The target is a sigma-54 factor interaction domain-containing protein from a Gemmatimonadota bacterium, possibly just one domain of it: MPPLRDRREDVPLLVQHFSVLFGQEMGMDPPAWTDPAMAVLQAYHFPGNIRELKNIVERALIESAGEEMEPEHLHLRTARTPPDDTAAAKGRRHPSDGVQGRPHRGRR

The starting design is a 72-residue minibinder: PSILQRILEMFGFESLDSLYDLSKEELIEFYPRLFAELERRMAAGGMSEEDRRFIRAIRILLYYIYKLINSQ

Backbone model:
Amino acid sequence: MPPLRDRREDVPLLVQHFSVLFGQEMGMDPPAWTDPAMAVLQAYHFPGNIRELKNIVERALIESAGEEMEPEHLHLRTARTPPDDTAAAKGRRHPSDGVQGRPHRGRR
Amino acid sequence: PSILQRILEMFGFESLDSLYDLSKEELIEFYPRLFAELERRMAAGGMSEEDRRFIRAIRILLYYIYKLINSQ
Repeated sequence: MPPLRDRREDVPLLVQHFSVLFGQEMGMDPPAWTDPAMAVLQAYHFPGNIRELKNIVERALIESAGEEMEPEHLHLRTARTPPDDTAAAKGRRHPSDGVQGRPHRGRR
Repeated sequence: PSILQRILEMFGFESLDSLYDLSKEELIEFYPRLFAELERRMAAGGMSEEDRRFIRAIRILLYYIYKLINSQ
């Protein structure tokens, strides 16, 4: 099975499917998804694949309290969240990463 | 304030995170109070847009509380 990141066209259909699924469990019609919220999902990598998408939809429905889905309701795992300017500017270095001052390796 | 926030405040919670941190015993005590509020609003026959939004939000919270109880 290909990962979701390789079949992004399926994301809107799966979101609708999961929204209907959770709506049935909750006894309600599912809320609509805004275009910005859907765009965020279609750009996401889904490291947890379909199971992660299902969890994201469930959480978003809870966070929105059944209101229209906005990007702020999405709790995404960001493996590459850009560090804030402070973290990026300072570049935390490991003291042991210094290329210079290596122990004199007699061999290896 | 959002409908979610209004419901949480009605029952003395500051945020959704307060609900996530409840013990199983606390969740079991909360569930019937929330369910009674759902029943009260449905029985009142108010079908205003705001009433429907509250009912939807309460159903979602009941679903989530039930999941939390069964995950512990």

The target site combines helical residues, including Met26, Glu58, Ile62 and Glu63, with loop residues, including Met28, Asp29 and Ala65 to Glu67. The binder meets it mainly through helix 4, with Leu4 from helix 1 and Leu16 from helix 2 alongside. Nothing here is measured: structures are modelled, and each mutation's effect is deduced from how a structure prediction model scores the interface. Every step mutates the reference, the best binder so far.

Step 1. What does L4R+K24R do to the starting design?

Prediction: The pair is predicted to stabilize the complex and becomes the reference. Binder Leu4 only packs against target Ala65. Arginine keeps that contact and adds a salt bridge and a backbone hydrogen bond to target Glu63. Position 24, in helix 3, makes no lasting contact either way, so the charge pairing is the likelier cause, though it is not tested alone.

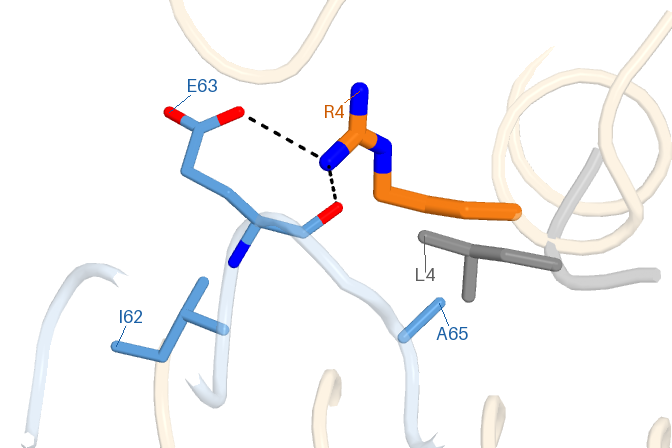
L4R beside target Ile62, Glu63 and Ala65, with the old side chain gray, the new one orange and target residues blue. Each close-up shows one of several predicted models, with close polar atoms joined by dashes; the description keeps to bonds found in a majority of the models.

Step 2. How does M10F+K67R compare?

Prediction: It is inferior by the score and is dropped. Binder position 10 stays off the interface, while Arg67 keeps lysine's salt bridge to target Glu58 and packs against it too. The pose shifts, bringing binder Ile3 and Tyr20 onto the target but breaking the hydrogen bond from binder Tyr63 to target Glu58. That loss may outweigh the extra packing.

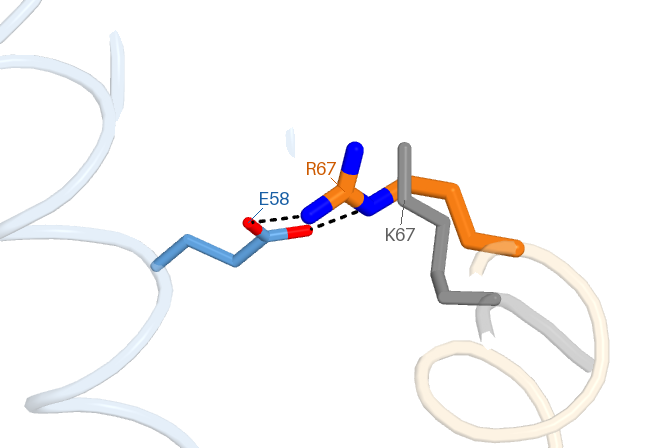
K67R beside target Glu58.

Step 3. What follows from D21G+A57V?

Prediction: The score is essentially level, and the reference stands. Binder position 21 has no stable contact before or after. At binder position 57, valine grazes target Ala65 just as alanine does, so despite a shifted pose the larger side chain finds no further packing.

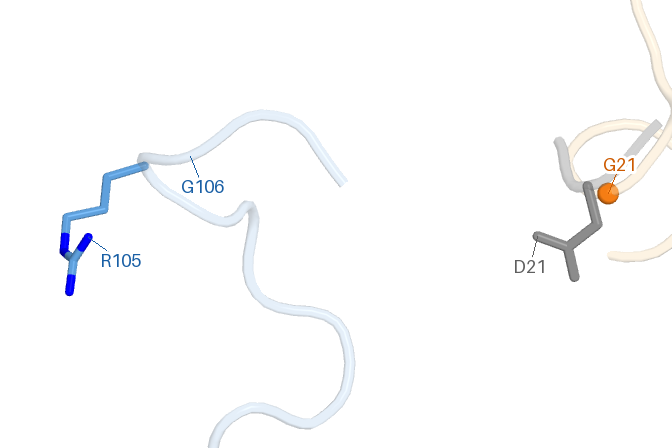
D21G with target Arg105 and Gly106.

Step 4. How does the binder fare with R53S+Y64T?

Prediction: It is far less likely to bind, by the model, and is discarded. Both helix 4 side chains shrink. Ser53 loses arginine's packing and salt bridge with target Glu67, and Thr64 hardly reaches target Ile62, against which tyrosine packs. As the pose moves, binder Arg56 also loses its hydrogen bond to the backbone of target Asp29. Any of these losses could contribute.

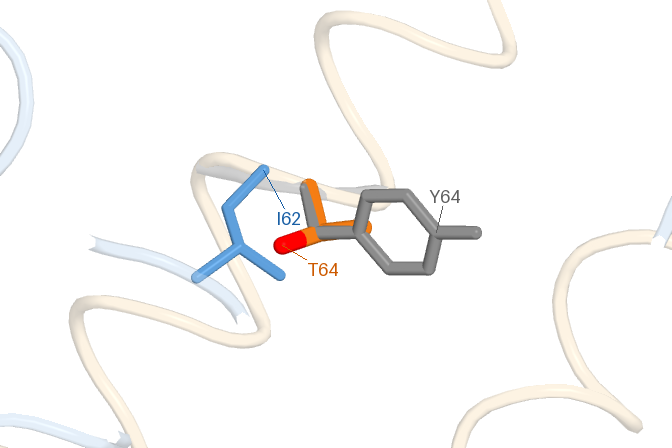
Y64T near target Ile62, with the old binder laid onto the new pose.

Step 5. What is the effect of R53K+Y63F?

Prediction: These mutations are predicted to destabilize the complex severely and are not kept. The model cannot place the variant with confidence, so only the old contacts offer clues. Binder Tyr63 packs against target Glu25, Met26, Glu58 and Ile62 and hydrogen-bonds to Glu58, which phenylalanine, lacking the hydroxyl, cannot do. Lys53 keeps the charge but may pair with target Glu67 less well than arginine's longer, forked side chain.

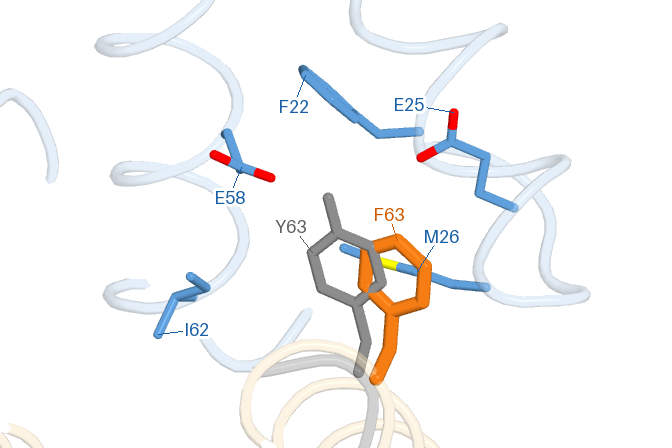
Y63F among target Phe22, Glu25, Met26, Glu58 and Ile62.

Step 6. Where does R4K+K67R rank?

Prediction: It is superior by the score and becomes the reference. Binder Lys4 retains arginine's contacts with target Glu63 and Ala65, and binder Arg67 retains the salt bridge to target Glu58. The pose shifts, and binder Tyr64 gains a hydrogen bond to target Arg59, so a better fit may be responsible. K67R also appears in step 2, suggesting that its partner mutation matters.

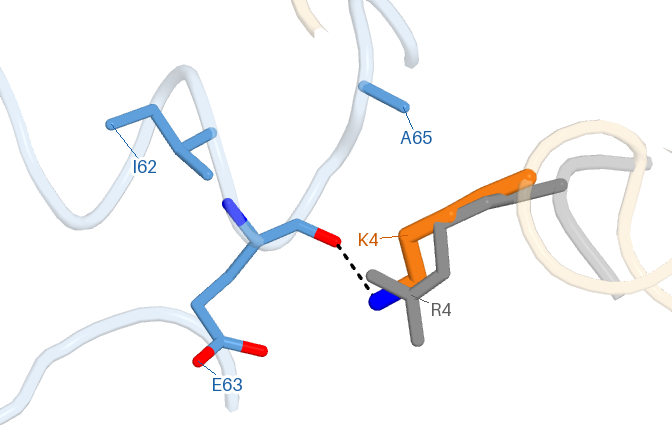
R4K beside target Ile62, Glu63 and Ala65.

Step 7. What happens with D21Q+I60V?

Prediction: By the model, this variant is more likely to bind, and it is carried forward. Binder Val60 touches the same hydrophobic patch as isoleucine: target Met26, Met28, Ile62 and Ala65. Binder position 21 remains out of contact. The contacts therefore do not explain the gain, although valine, one carbon smaller, may sit more easily in a tight space.

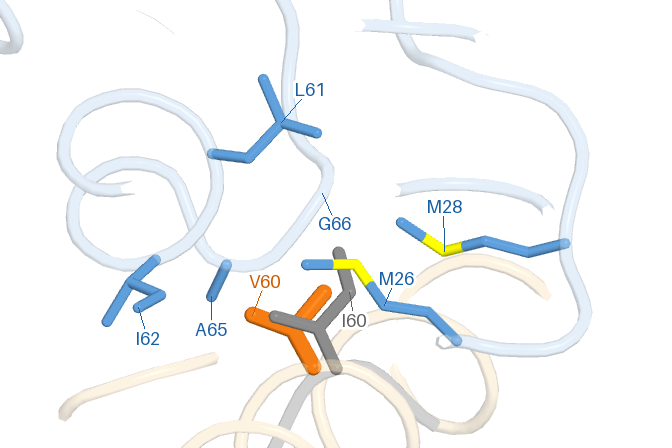
I60V among target Met26, Met28, Leu61, Ile62, Ala65 and Gly66.

Step 8. What does L16M+R24L do?

Prediction: It is predicted to destabilize the complex, so the reference stays. Binder Leu16 packs against target Ile62 and Glu63, whereas methionine only brushes Ile62. Branched leucine may fill this spot better than a flexible, unbranched chain. Binder position 24 still makes no lasting contact, though an indirect effect is possible.

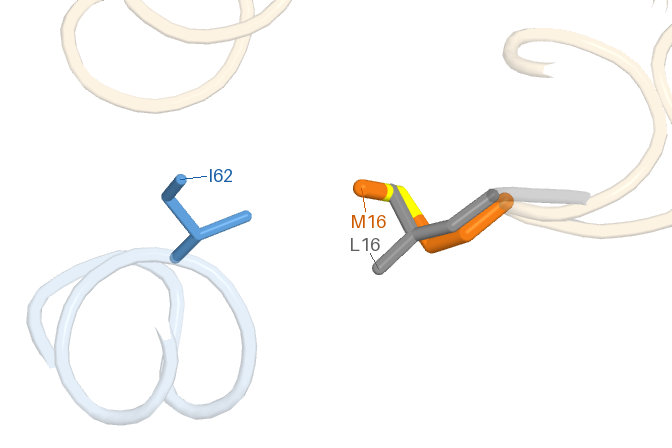
L16M near target Ile62, with the old binder laid onto the new pose.

Step 9. How does D17N+S23Q fare?

Prediction: The model finds it about as likely to bind, and it is not adopted. The pose shifts and binder Asn17 skims target Pro103, outside the main site, while binder loop position 23 stays clear of the target. These polar exchanges seem to add nothing substantial.

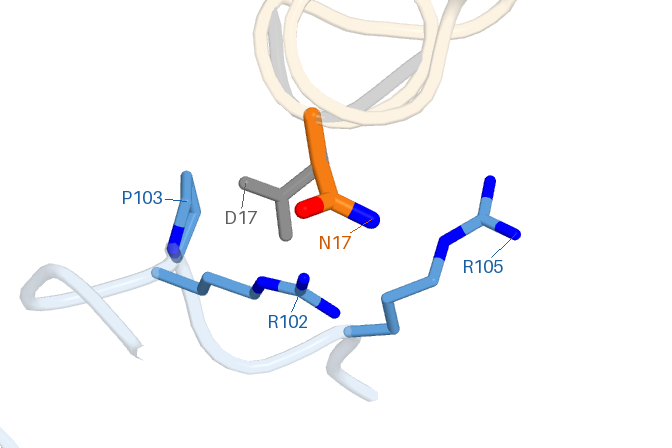
D17N near target Arg102, Pro103 and Arg105, with the old binder laid onto the new pose.

Step 10. What comes of L27N+A57S?

Prediction: The variant is greatly inferior by the score and is rejected. No reliable pose emerges. In the reference, binder Leu27 has no steady target contact and Ala57 only grazes target Ala65, so lost contacts explain little. Asparagine is polar and favors helices less than leucine, and may unsettle the binder's fold around helix 3. A contribution from Ser57 cannot be excluded.

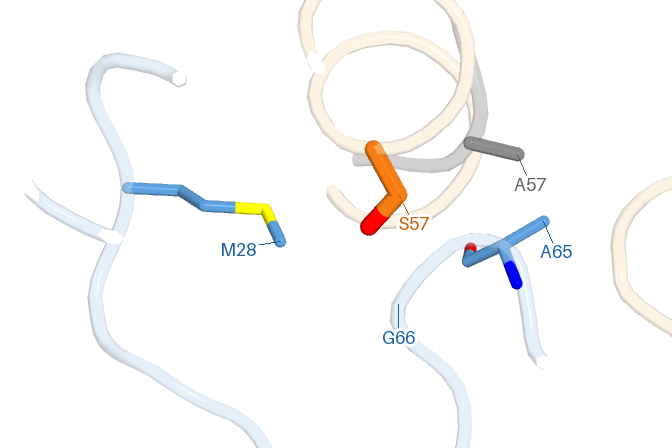
A57S near target Met28, Ala65 and Gly66, with the variant laid onto the earlier design's pose.

Step 11. What is the result of Y20M+Q72T?

Prediction: Predicted stability is about unchanged, as is the choice of reference. Neither binder position 20, in helix 2, nor the terminal position 72 holds a target contact before or after, which fits their tolerance of these mutations.

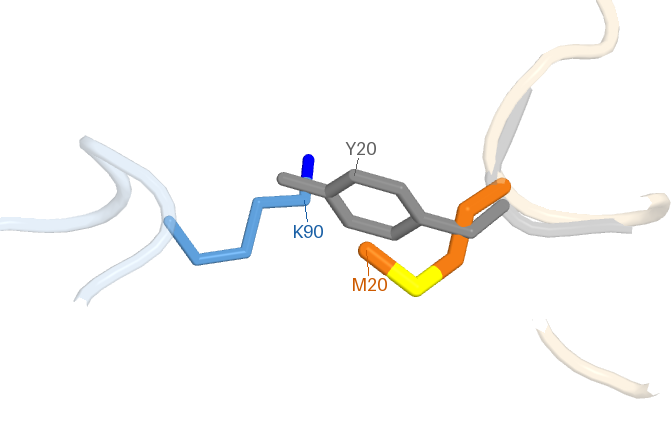
Y20M with target Lys90, the old binder being laid onto the new pose.

Step 12. How does L16E+Y64F compare?

Prediction: Binding is much less likely, by the model, and the pair is dropped. Binder Glu16 replaces leucine's packing with a negative charge close to target Glu63. The pose shifts, and binder Lys4 loses its salt bridge to that glutamate, though it gains a hydrogen bond to the backbone of target Ile62. Binder Phe64 still packs against Ile62, leaving charge repulsion as the more plausible cause.

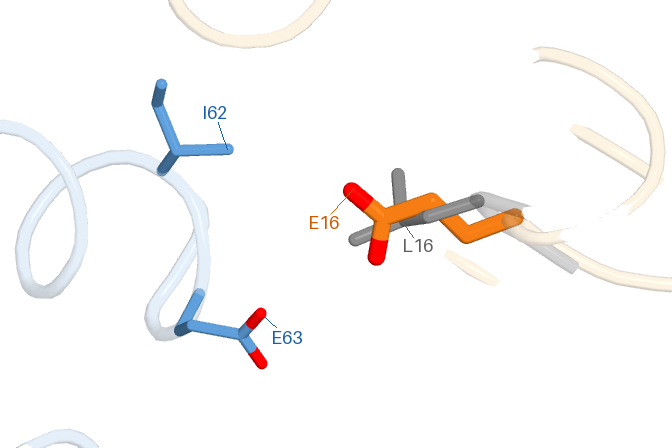
L16E beside target Ile62 and Glu63, with the old binder laid onto the new pose.

Step 13. What does I7V+V60I do?

Prediction: A large destabilization of the complex is predicted, and the reference holds. Binder Ile60 touches the same four target residues as valine, position 7 touches none steadily, and binder Arg59 even gains packing against target Met28. These contacts do not account for the drop. Crowding at position 60 would agree with step 7, but trimming Ile7 could also loosen the binder's own packing.

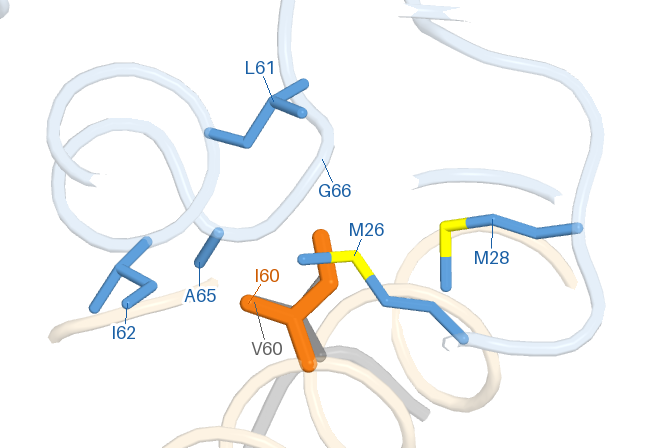
V60I among target Met26, Met28, Leu61, Ile62, Ala65 and Gly66.

Step 14. What about V60I+L68V?

Prediction: This pair is far inferior by the score and is set aside. Binder Ile60 keeps the same partners and position 68 stays off the target, but the pose moves. Binder Tyr20 gains contacts with target Arg59, Ile62 and Glu63, while binder Lys4 loses its salt bridge and Leu16 its packing against target Ile62. Two drops sharing V60I point toward valine at 60, although neither isolates it.

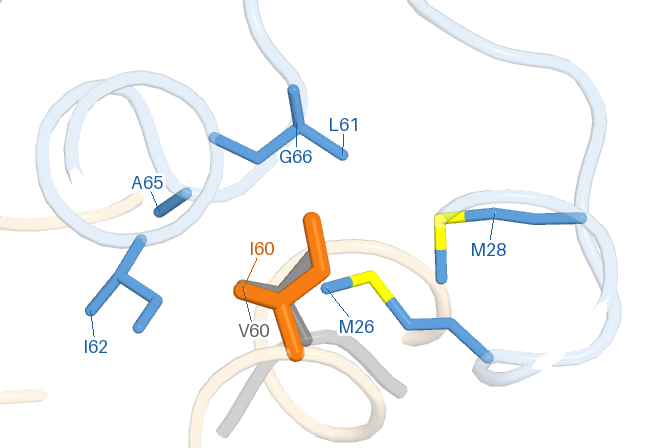
V60I surrounded by target Met26, Met28, Leu61, Ile62, Ala65 and Gly66.

Step 15. Where does K4R+S71A rank?

Prediction: The model rates it less likely to bind, so it is not kept. Binder Arg4 hydrogen-bonds to the backbone of target Ile62 and Glu63 but lacks lysine's salt bridge. In the shifted pose, binder Leu16 also loses its packing against both residues, while position 71 makes no contact. Arginine does form the bridge in step 1, so any advantage of lysine probably depends on the surrounding design.

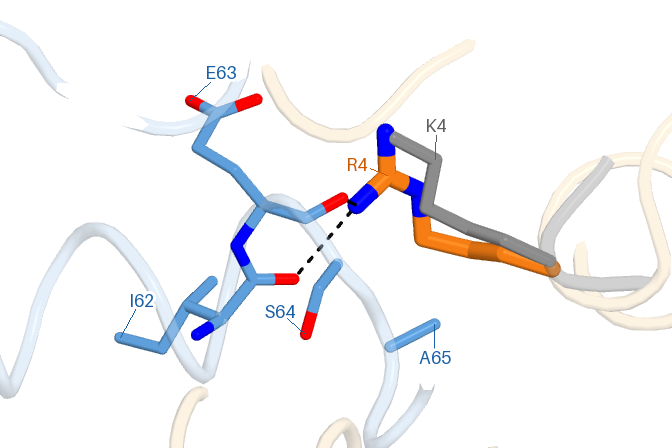
K4R beside target Ile62, Glu63, Ser64 and Ala65, with the old binder laid onto the new pose.

Step 16. What is the effect of D17S+V60F?

Prediction: It is predicted to destabilize the complex sharply and is discarded. The model finds no dependable pose. Binder Asp17 has no steady contact to lose and accepts asparagine in step 9, so position 60 is the likelier source. An aromatic ring may be too bulky for the space that valine occupies against the target's hydrophobic patch.

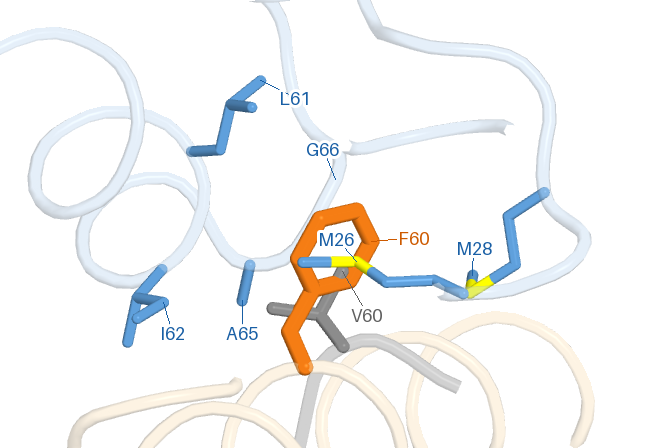
V60F among target Met26, Met28, Leu61, Ile62, Ala65 and Gly66.

Step 17. How does L22R+L68M fare?

Prediction: By the score it is markedly inferior, and the reference stays. Neither binder position has a stable target contact before or after, so the interface offers no explanation. One or both leucines may help hold the binder in shape.

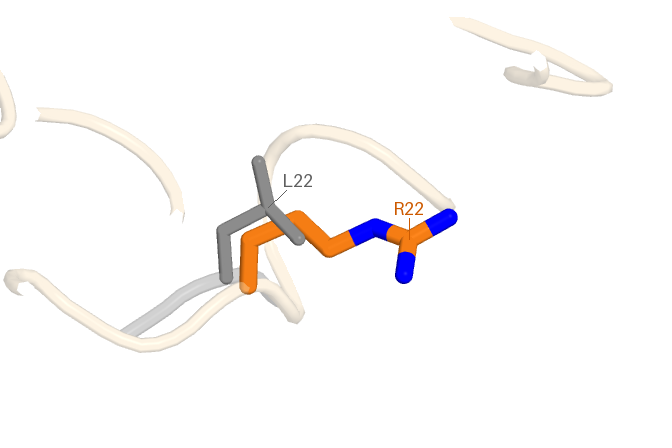
L22R, with no target residue near enough to draw.

The best design is the one from step 7. It carries L4K+D21Q+K24R+I60V+K67R relative to the start, is far superior by the score and has a confidently predicted interface: PSIKQRILEMFGFESLDSLYQLSREELIEFYPRLFAELERRMAAGGMSEEDRRFIRAIRVLLYYIYRLINSQ

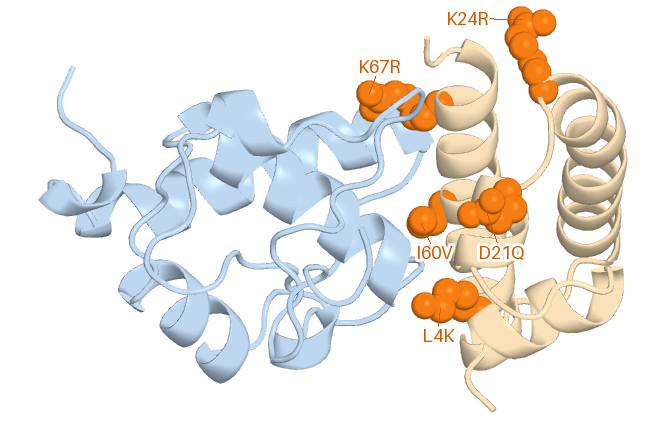
The whole final complex, with the target pale blue, the binder pale orange and side chains that differ from the start shown as orange spheres.

For this target, the predictions favor a close-fitting hydrophobic center ringed by positive charges. At the center, binder position 60 does best with a compact valine against target Met26, Met28, Ile62 and Ala65. Binder Leu16 and an aromatic ring at 64 cover target Ile62, while binder Tyr63 supplies both broad packing and a hydroxyl for target Glu58. Around them, binder Lys4 pairs with target Glu63, binder Arg53 with target Glu67, and binder Arg67 with target Glu58. Binder Arg56, never mutated here, packs against target Met28 and hydrogen-bonds to the backbone of target Asp29 and Gly66.

The predictions disfavor larger side chains at binder position 60, a negative charge at 16, shorter side chains at 53 and 64, and loss of the hydroxyl at 63, though each is tested only alongside another mutation. They also argue for caution with binder Ile7, Leu22, Leu27 and Leu68, which may support the fold without touching the target.